The target is the ParE toxin of the parDE type II toxin-antitoxin system from Bacillota.

Target sequence: MRIEISRQAEKDLAKIEMPIRKRIIKELLDLENSLAGKDIKKLKGEIDRWRLRVGDYHIIMTIDQDKVIILVLHIGHRREIYR

Starting minibinder sequence: GKIKTSFFFTYDPDSDTISALQIIEDSDSGKVYVNYFYGRRRPGTDEFDWEVENAKEVNPELVYRLLPLLAIQ

Structure prediction before any mutation:
């Protein structure tokens, strides 16, 4: 599975503290190998929106199964998503 | 072949933890591996409890796309 990172997601990562940023980057790099064991859920009420959780952060992405592409759309703290 | 290893360390004084991303490049195969280290200091000592994941082969293009984000702090 190939990962594509949106410009917005890059900006989001640049605002995140380095310890968490490194953890998220590692998880994104690992995600190309396998989705197994990842905290991934499909978001209800939205077409082709998936959430990967890393600590207190949510990574919002689309998954194109036909092209084997995951597009990372944005990354944010889970408190912001719940509000 | 040659193996190049890069480390990106961060110390967090609030939690007294170290995080590190290790990038391993094998020039002969063109393969790139990533490993993640997380360490928390044992209270009152200079010793750390380490969590280490197995190094995993990763896509070199994605590594180089994300590499500037590891260097801007």
């Amino acid at each position: 599975m190939r990962i594509e990172i949106s410009r917005q997601a890059e900006k989001d990562l640049a605002k995140i503290e380095m310890p968490i940023r490194k953890r998220i980057i590692k998880e994104l790099l690992d995600l190309e190998n396998s989705l197994a064991g990842k905290d991934i859920k499909k978001l209800k009420g939205e077409i082709d929106r998936w959430r990967l959780r890393v600590g207190d952060y949510h990574i919002i992405m689309t998954i194109d199964q036909d092209k084997v592409i995951i597009l990372v759309l944005h990354i944010g703290h889970r408190r912001e998503i719940y509000r | 072949g040659k193996i190049k290893t890069s480390f990106f360390f961060t110390y967090d004084p609030d939690s007294d933890t170290i995080s590190a991303l290790q990038i391993i490049e094998d020039s002969d195969s063109g393969k790139v591996y990533v490993n993640y280290f997380y360490g928390r200091r044992r209270p009152g000592t200079d010793e750390f409890d380490w969590e280490v994941e197995n190094a995993k082969e990763v896509n070199p293009e994605l590594v180089y796309r994300l590499l500037p984000l590891l260097a801007i702090q």

Every structure and outcome here is a computed prediction, and none is a laboratory measurement.

Problem. Does T10K+S19Q compromise the binding of the first parent, the starting minibinder?

Solution. Yes, predicted binding is far weaker, so the parent stays. Binder T10, on strand 1, rests against target M18 and P19 and hydrogen-bonds to target K22, while binder S19 grazes the same patch. The candidate cannot be placed reliably. A lysine beside target K22 may be repelled, though neither edit is tested alone.

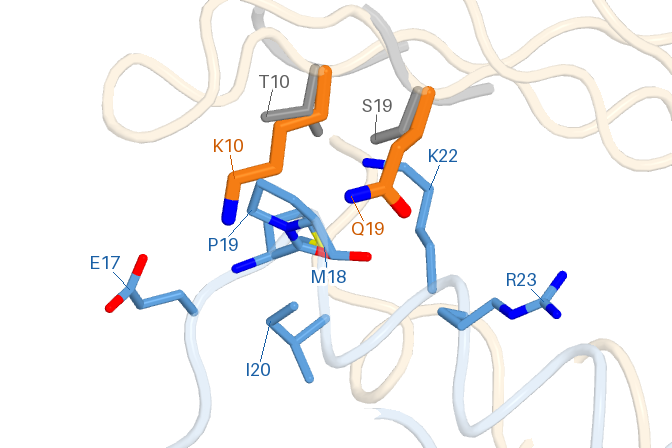
T10K+S19Q on the parent's pose, with old side chains gray, new ones orange and target residues, including M18, P19 and K22, blue. Throughout, dashed lines are the polar contacts of just the one model drawn; the discussion ignores those that don't recur across predictions.

Problem. How does N35Q+E57G rate as a change to binding?

Solution. Beneficial, by prediction, and this candidate becomes the parent. Binder position 35 has no lasting contact either way, and G57 keeps the backbone hydrogen bond to target N33. Elsewhere, binder F8 and S19 gain hydrogen bonds to target K22, while binder Y36 leaves target R23. Glycine may let the loop relax, but its share is unknown.

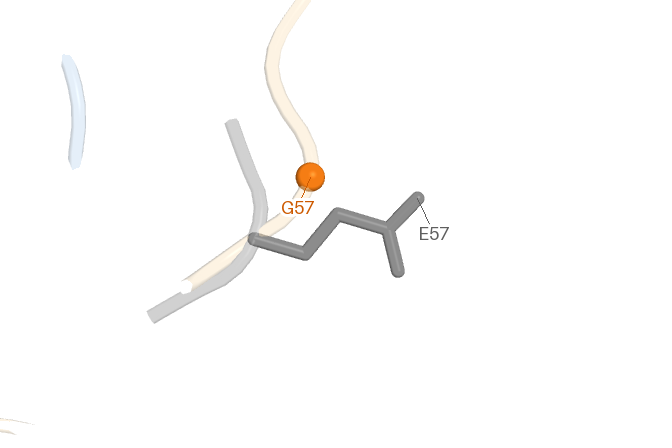
E57G, with no target residue near enough to draw.

Problem. Following F8H+A55I+K56S, how does the candidate compare with the parent?

Solution. It is predicted to bind far worse and is dropped. In the parent, F8 has a backbone hydrogen bond to target K22, K56 forms a salt bridge with target D30, and A55 makes no regular contact. No dependable pose emerges for the candidate. Losing the charge pair may contribute.

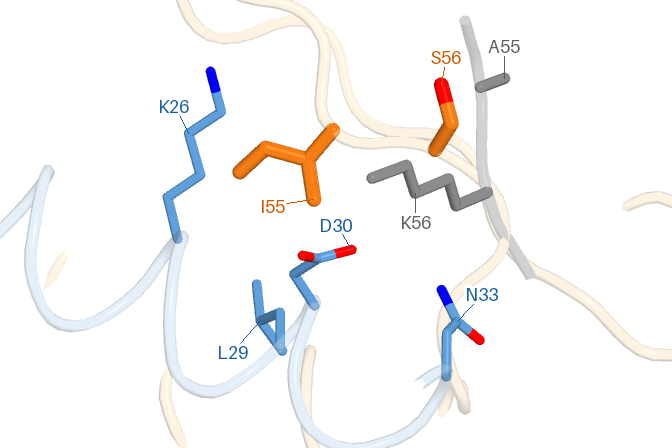
K56S and A55I with target K26, L29, D30 and N33.

Problem. Is binding compromised by E53I+L62M?

Solution. Yes, modelled binding weakens, and the parent stands. Binder I53 trades a salt bridge with target K26 for packing against target K26, L29 and D30. In the binder's helix, L62 nestles among target I3, I5, L29 and E32, whereas M62 meets target E4 and I5. The pose shifts, and binder F8 and T10 lose their hydrogen bonds to target K22, perhaps outweighing the new packing.

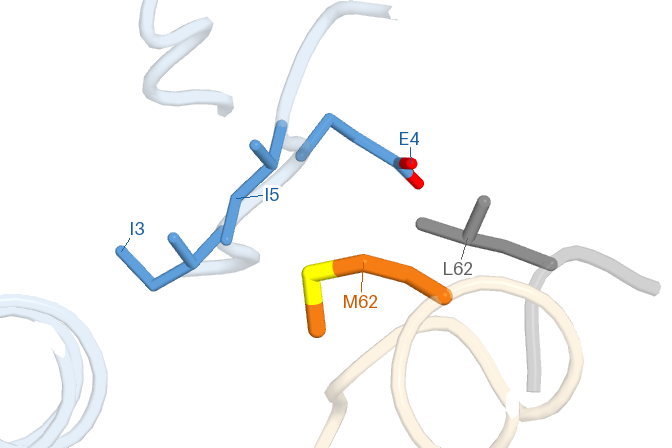
L62M with target I3, E4 and I5, the parent overlaid on the candidate's pose.

Problem. How would you rate F7W for binding?

Solution. Neutral, by prediction, and it is not kept. Neither phenylalanine nor the larger tryptophan consistently reaches the target from this strand 1 position, which probably explains the indifference.

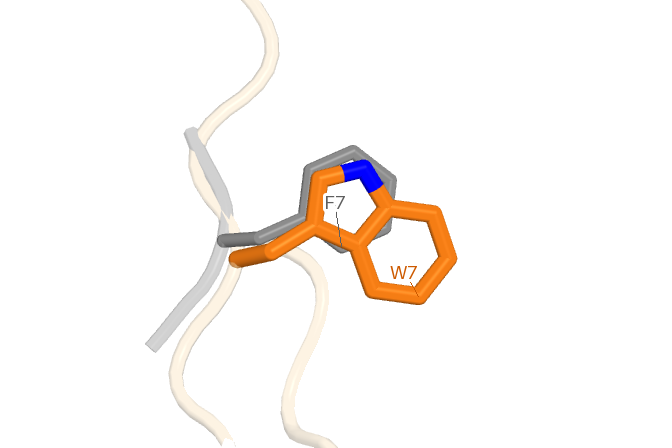
F7W, with no target residue in drawing range.

Problem. With Y36M+L66I+L70E, how does binding compare with the parent's?

Solution. It is predicted to be far worse, and the edits are discarded. In the parent, Y36 leans on target K26, L66 on target I25 and L29, and L70 on target K22 and I25. The candidate has no trustworthy placement. Burying glutamate against target I25 is plausibly costly, though the other edits may also hurt.

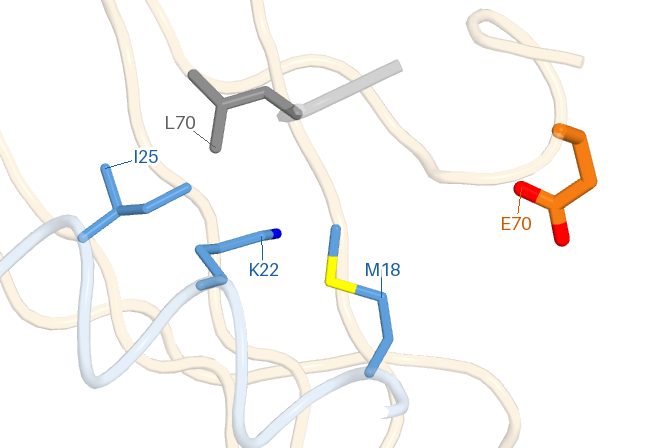
L70E on the parent's pose, with target M18, K22 and I25.

Problem. Does F8E+E53W weaken binding?

Solution. It does in the prediction, so the parent remains. Binder F8 has a backbone hydrogen bond to target K22, and binder E53 pairs with target K26. Tryptophan cannot supply that salt bridge, but the candidate's pose is too uncertain to assign blame.

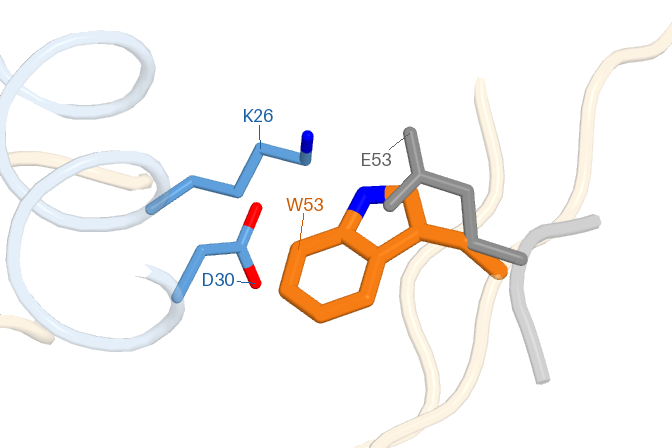
E53W on the parent's pose, with target K26 and D30.

Problem. How does Y36R rate on its own?

Solution. Harmful to predicted binding, and it is rejected. The binder's tyrosine, on strand 3, lies against target K26, whereas the arginine candidate finds no convincing pose. A ring suits lysine's hydrocarbon stem, and a positive charge near target K22 and K26 is probably repelled.

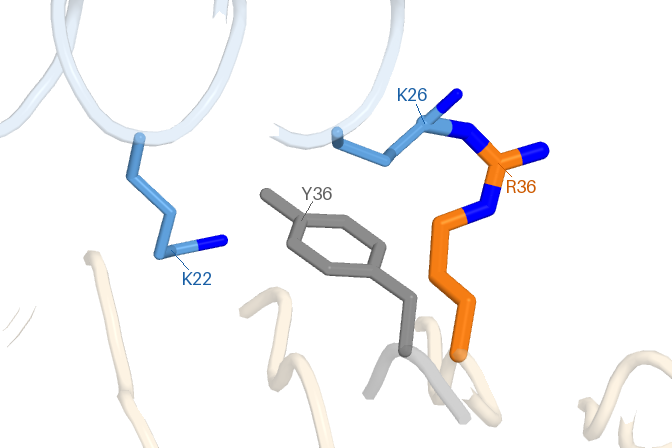
Y36R with target K22 and K26.

Problem. After E61H+L69D, where does the candidate stand against the parent?

Solution. Far behind in computed binding, so it is dropped. Binder E61 has no persistent contact, but L69 sits against target L13 and A14 and has a backbone hydrogen bond to target R21. The candidate's placement is unresolved. Short, charged aspartate likely suits this nonpolar patch poorly.

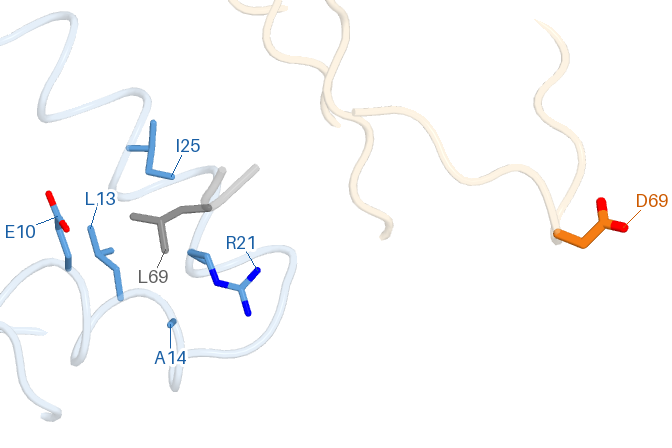
L69D on the parent's pose, with target E10, L13, A14, R21 and I25.

Problem. Does binding suffer with F9Q+K56N?

Solution. Yes, it is predicted to weaken, and the parent is retained. Binder position 9 only brushes target K22 either way. Neutral N56 gives up the salt bridge to target D30, and binder F8 and S19 lose their hydrogen bonds to target K22. Either loss could matter.

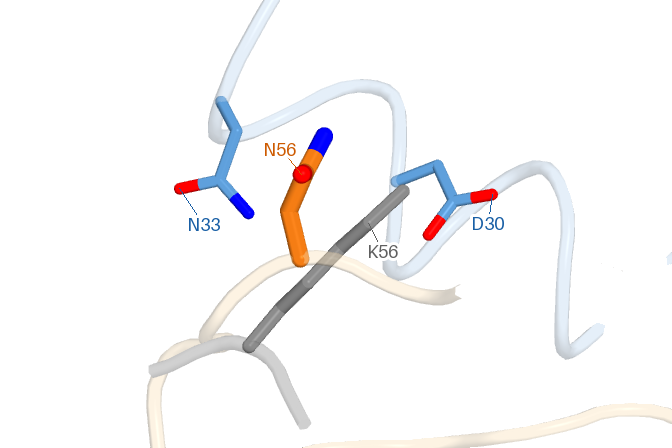
K56N with target D30 and N33.

Problem. What rating does A20V+Y36L+E53N earn for binding?

Solution. Very harmful, as computed, and the parent is unchanged. Binder A20 merely skims target K22, but Y36 and E53 both engage target K26, one by packing and one by charge. Removing both ring and charge may be the cost, though the candidate's pose is too doubtful to tell.

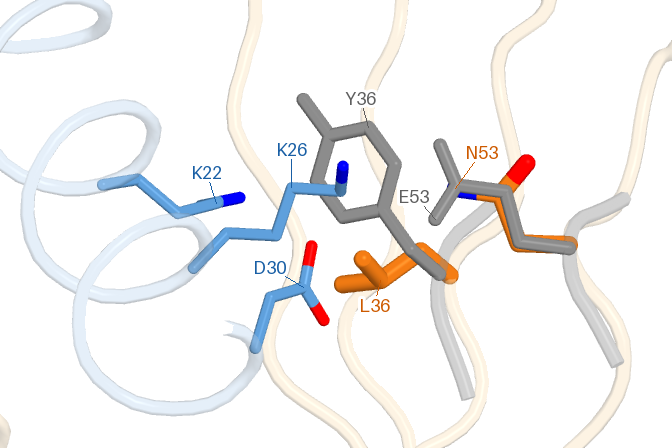
Y36L and E53N on the parent's pose, with target K22, K26 and D30.

Problem. Following Y38E+A55I, how does binding compare with the parent's?

Solution. It is better, as modelled, making this the new parent. Binder position 38 has no lasting contact, but loop residue I55 reaches target K26, L29 and D30, which alanine does not. Binder L21 gains contact with target K22 as binder S19 loses its hydrogen bonds there. Added nonpolar packing may help, although A55I is not tested alone and does not rescue the earlier candidate carrying F8H and K56S.

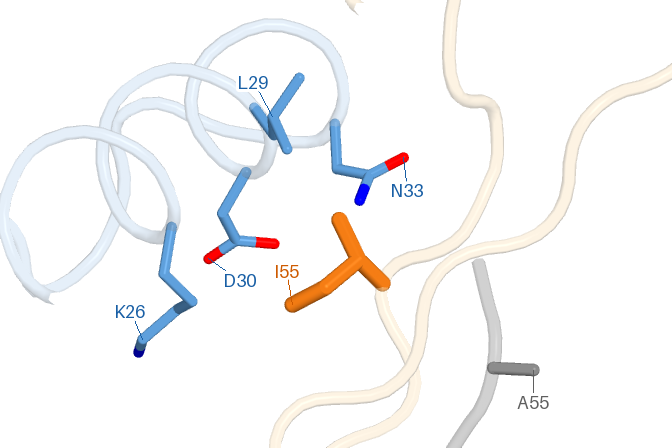
A55I with target K26, L29, D30 and N33, the parent overlaid on the candidate's pose.

Problem. Does S19T compromise binding?

Solution. Yes, predicted binding falls sharply, and the parent stays. On strand 2, binder T19 hydrogen-bonds to and presses against target K22, which serine hardly reaches. Yet binder F8 loses its backbone hydrogen bond to that lysine, and binder T10 leaves target M18 and P19. In this parent, the local gain seems to come at its neighbours' expense.

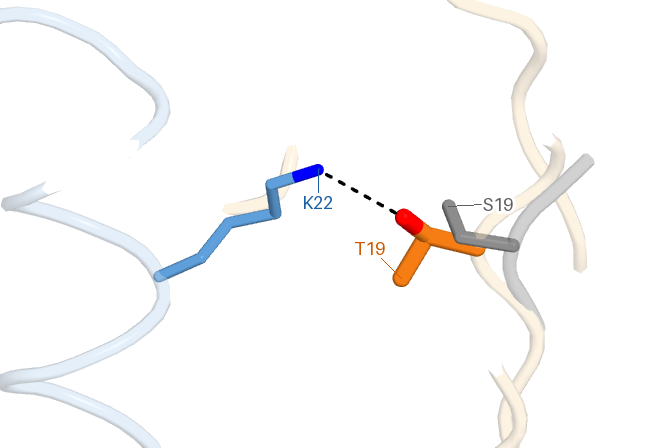
S19T with target K22, the parent overlaid on the candidate's pose.

Problem. How does F9P rate as a change to binding?

Solution. Beneficial in the prediction, and the candidate becomes the parent. Proline, like phenylalanine, only grazes target K22. Binder S19 regains a backbone hydrogen bond to that lysine, while other contacts lapse, including binder L66 with target L29. Proline may constrain strand 1 helpfully, but the contacts do not clearly explain the gain.

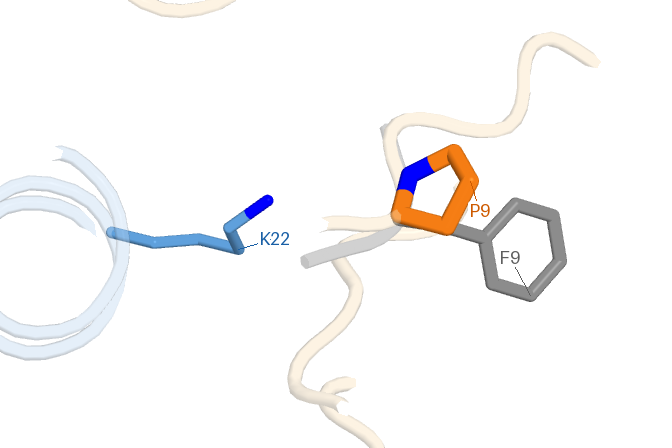
F9P with target K22.

Problem. After S19T+L67E+A71F, how does the candidate compare with the parent?

Solution. It is expected to bind better, and all three edits carry forward. Binder T19 keeps the backbone hydrogen bond to target K22 and now rests on target P19. Binder positions 67 and 71 have no regular contact before or after, while binder L66 returns to target L29. Threonine's different fate here may reflect the inherited P9 or the accompanying edits.

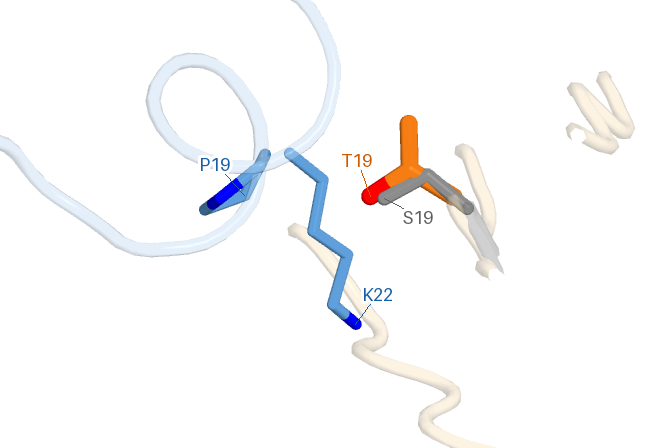
S19T with target P19 and K22.

Problem. Is binding weakened by F8H+S15K?

Solution. Yes, by prediction, so neither edit is kept. Binder F8's backbone hydrogen bond to target K22 gives way to a glancing touch from H8, and binder T19 leaves target P19. Binder loop position 15 makes no consistent contact either way. Histidine has the same backbone atoms, so the lost bond suggests a shifted strand.

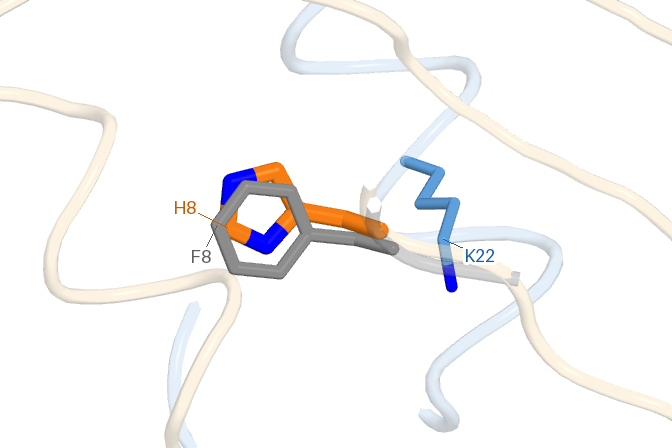
F8H with target K22.

Problem. How would you rate T10D+T19S for binding?

Solution. Harmful, as modelled, and the parent holds. Binder D10 forms a salt bridge with target K22 and still meets target M18, but loses target P19. Binder S19 only brushes target P19 and K22. The new charge pair apparently cannot replace the fit of two threonines, whose methyl groups suit a proline ring.

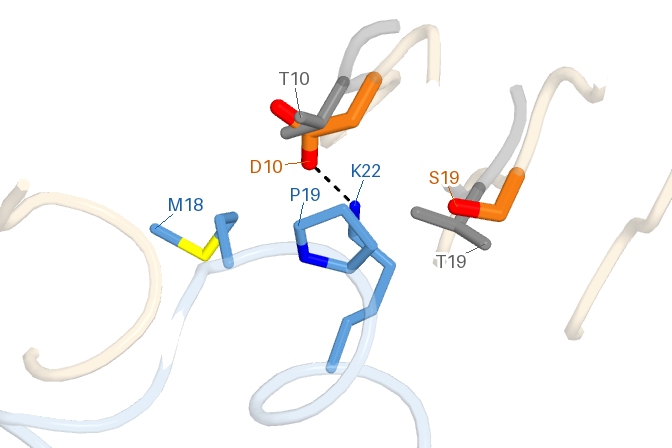
T10D+T19S with target M18, P19 and K22.

Problem. With T19D+Y36R+I72V, where does the candidate stand against the parent?

Solution. Its predicted binding is far worse, and it is discarded. Binder D19 and V72 preserve backbone hydrogen bonds to target K22 and R21 respectively, but D19 loses target P19. Binder Y36 spans target K22, R23 and K26, whereas R36 meets only the last. Arginine plausibly suits this basic patch poorly, as Y36R alone also suggests.

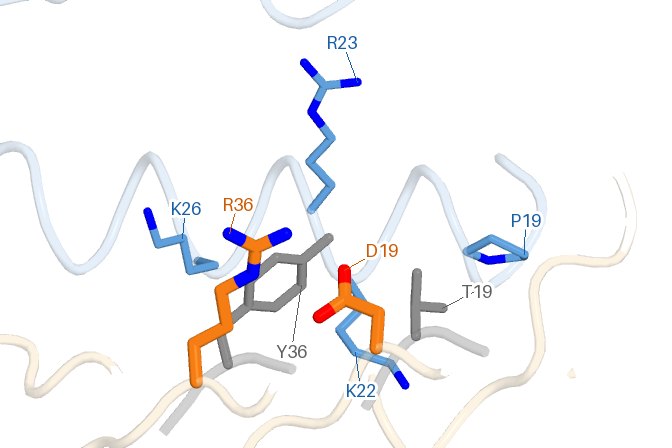
Y36R and T19D with target P19, K22, R23 and K26.

Problem. Does binding suffer with L21Q+Y36F+E38L?

Solution. Yes, computed binding is much weaker, and the parent remains. Binder Q21 exchanges packing against target K22 and I25 for a hydrogen bond to the lysine. Binder F36 meets target K26 and L29 but leaves target K22 and R23, and L38 loses glutamate's faint touch on target R23. Losing the leucine, the tyrosine's hydroxyl or the negative charge could each contribute.

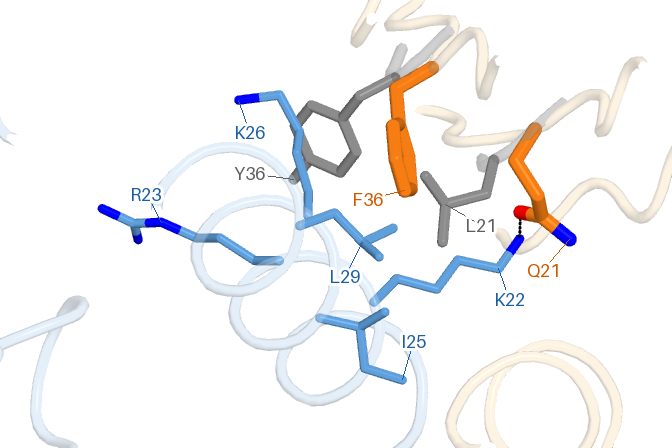
Y36F and L21Q with target K22, R23, I25, K26 and L29.

The best design carries F9P+S19T+N35Q+Y38E+A55I+E57G+L67E+A71F. It is predicted to bind far better than the starting minibinder, with a confidently modelled interface.

Final sequence: GKIKTSFFPTYDPDSDTITALQIIEDSDSGKVYVQYFEGRRRPGTDEFDWEVENIKGVNPELVYRLEPLLFIQ

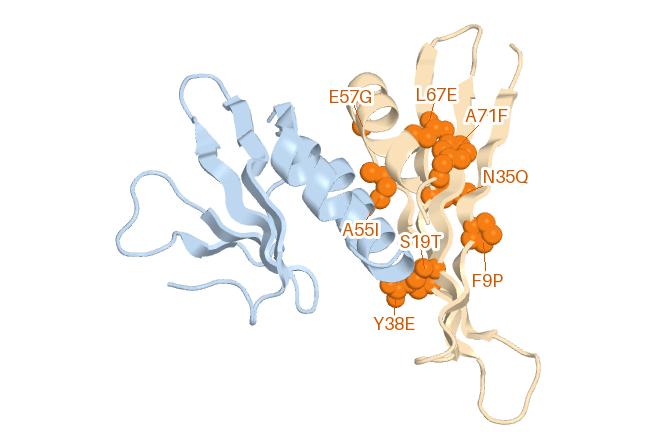
The final complex, with the target pale blue, the binder pale orange and side chains that differ from the start as orange spheres.

The predictions favor a binder helix whose leucines at 62, 66, 69 and 70 cover target I3, I5, L13, A14, I25 and L29, with nonpolar binder L21 and I55 extending the packing. They favor threonines at binder 10 and, in the final context, 19 against target P19, hydrogen bonds from these and binder F8 to target K22, and tyrosine at binder 36 across target K22, R23 and K26. Binder E53, E61 and R65 add opposite charges for target K26, R2 and E10 respectively.

The predictions disfavor candidates with acids at binder 69 or 70, positive charges at binder 10 or 36, or replacements for binder F8, Y36 or E53, though most of this evidence comes from combined edits.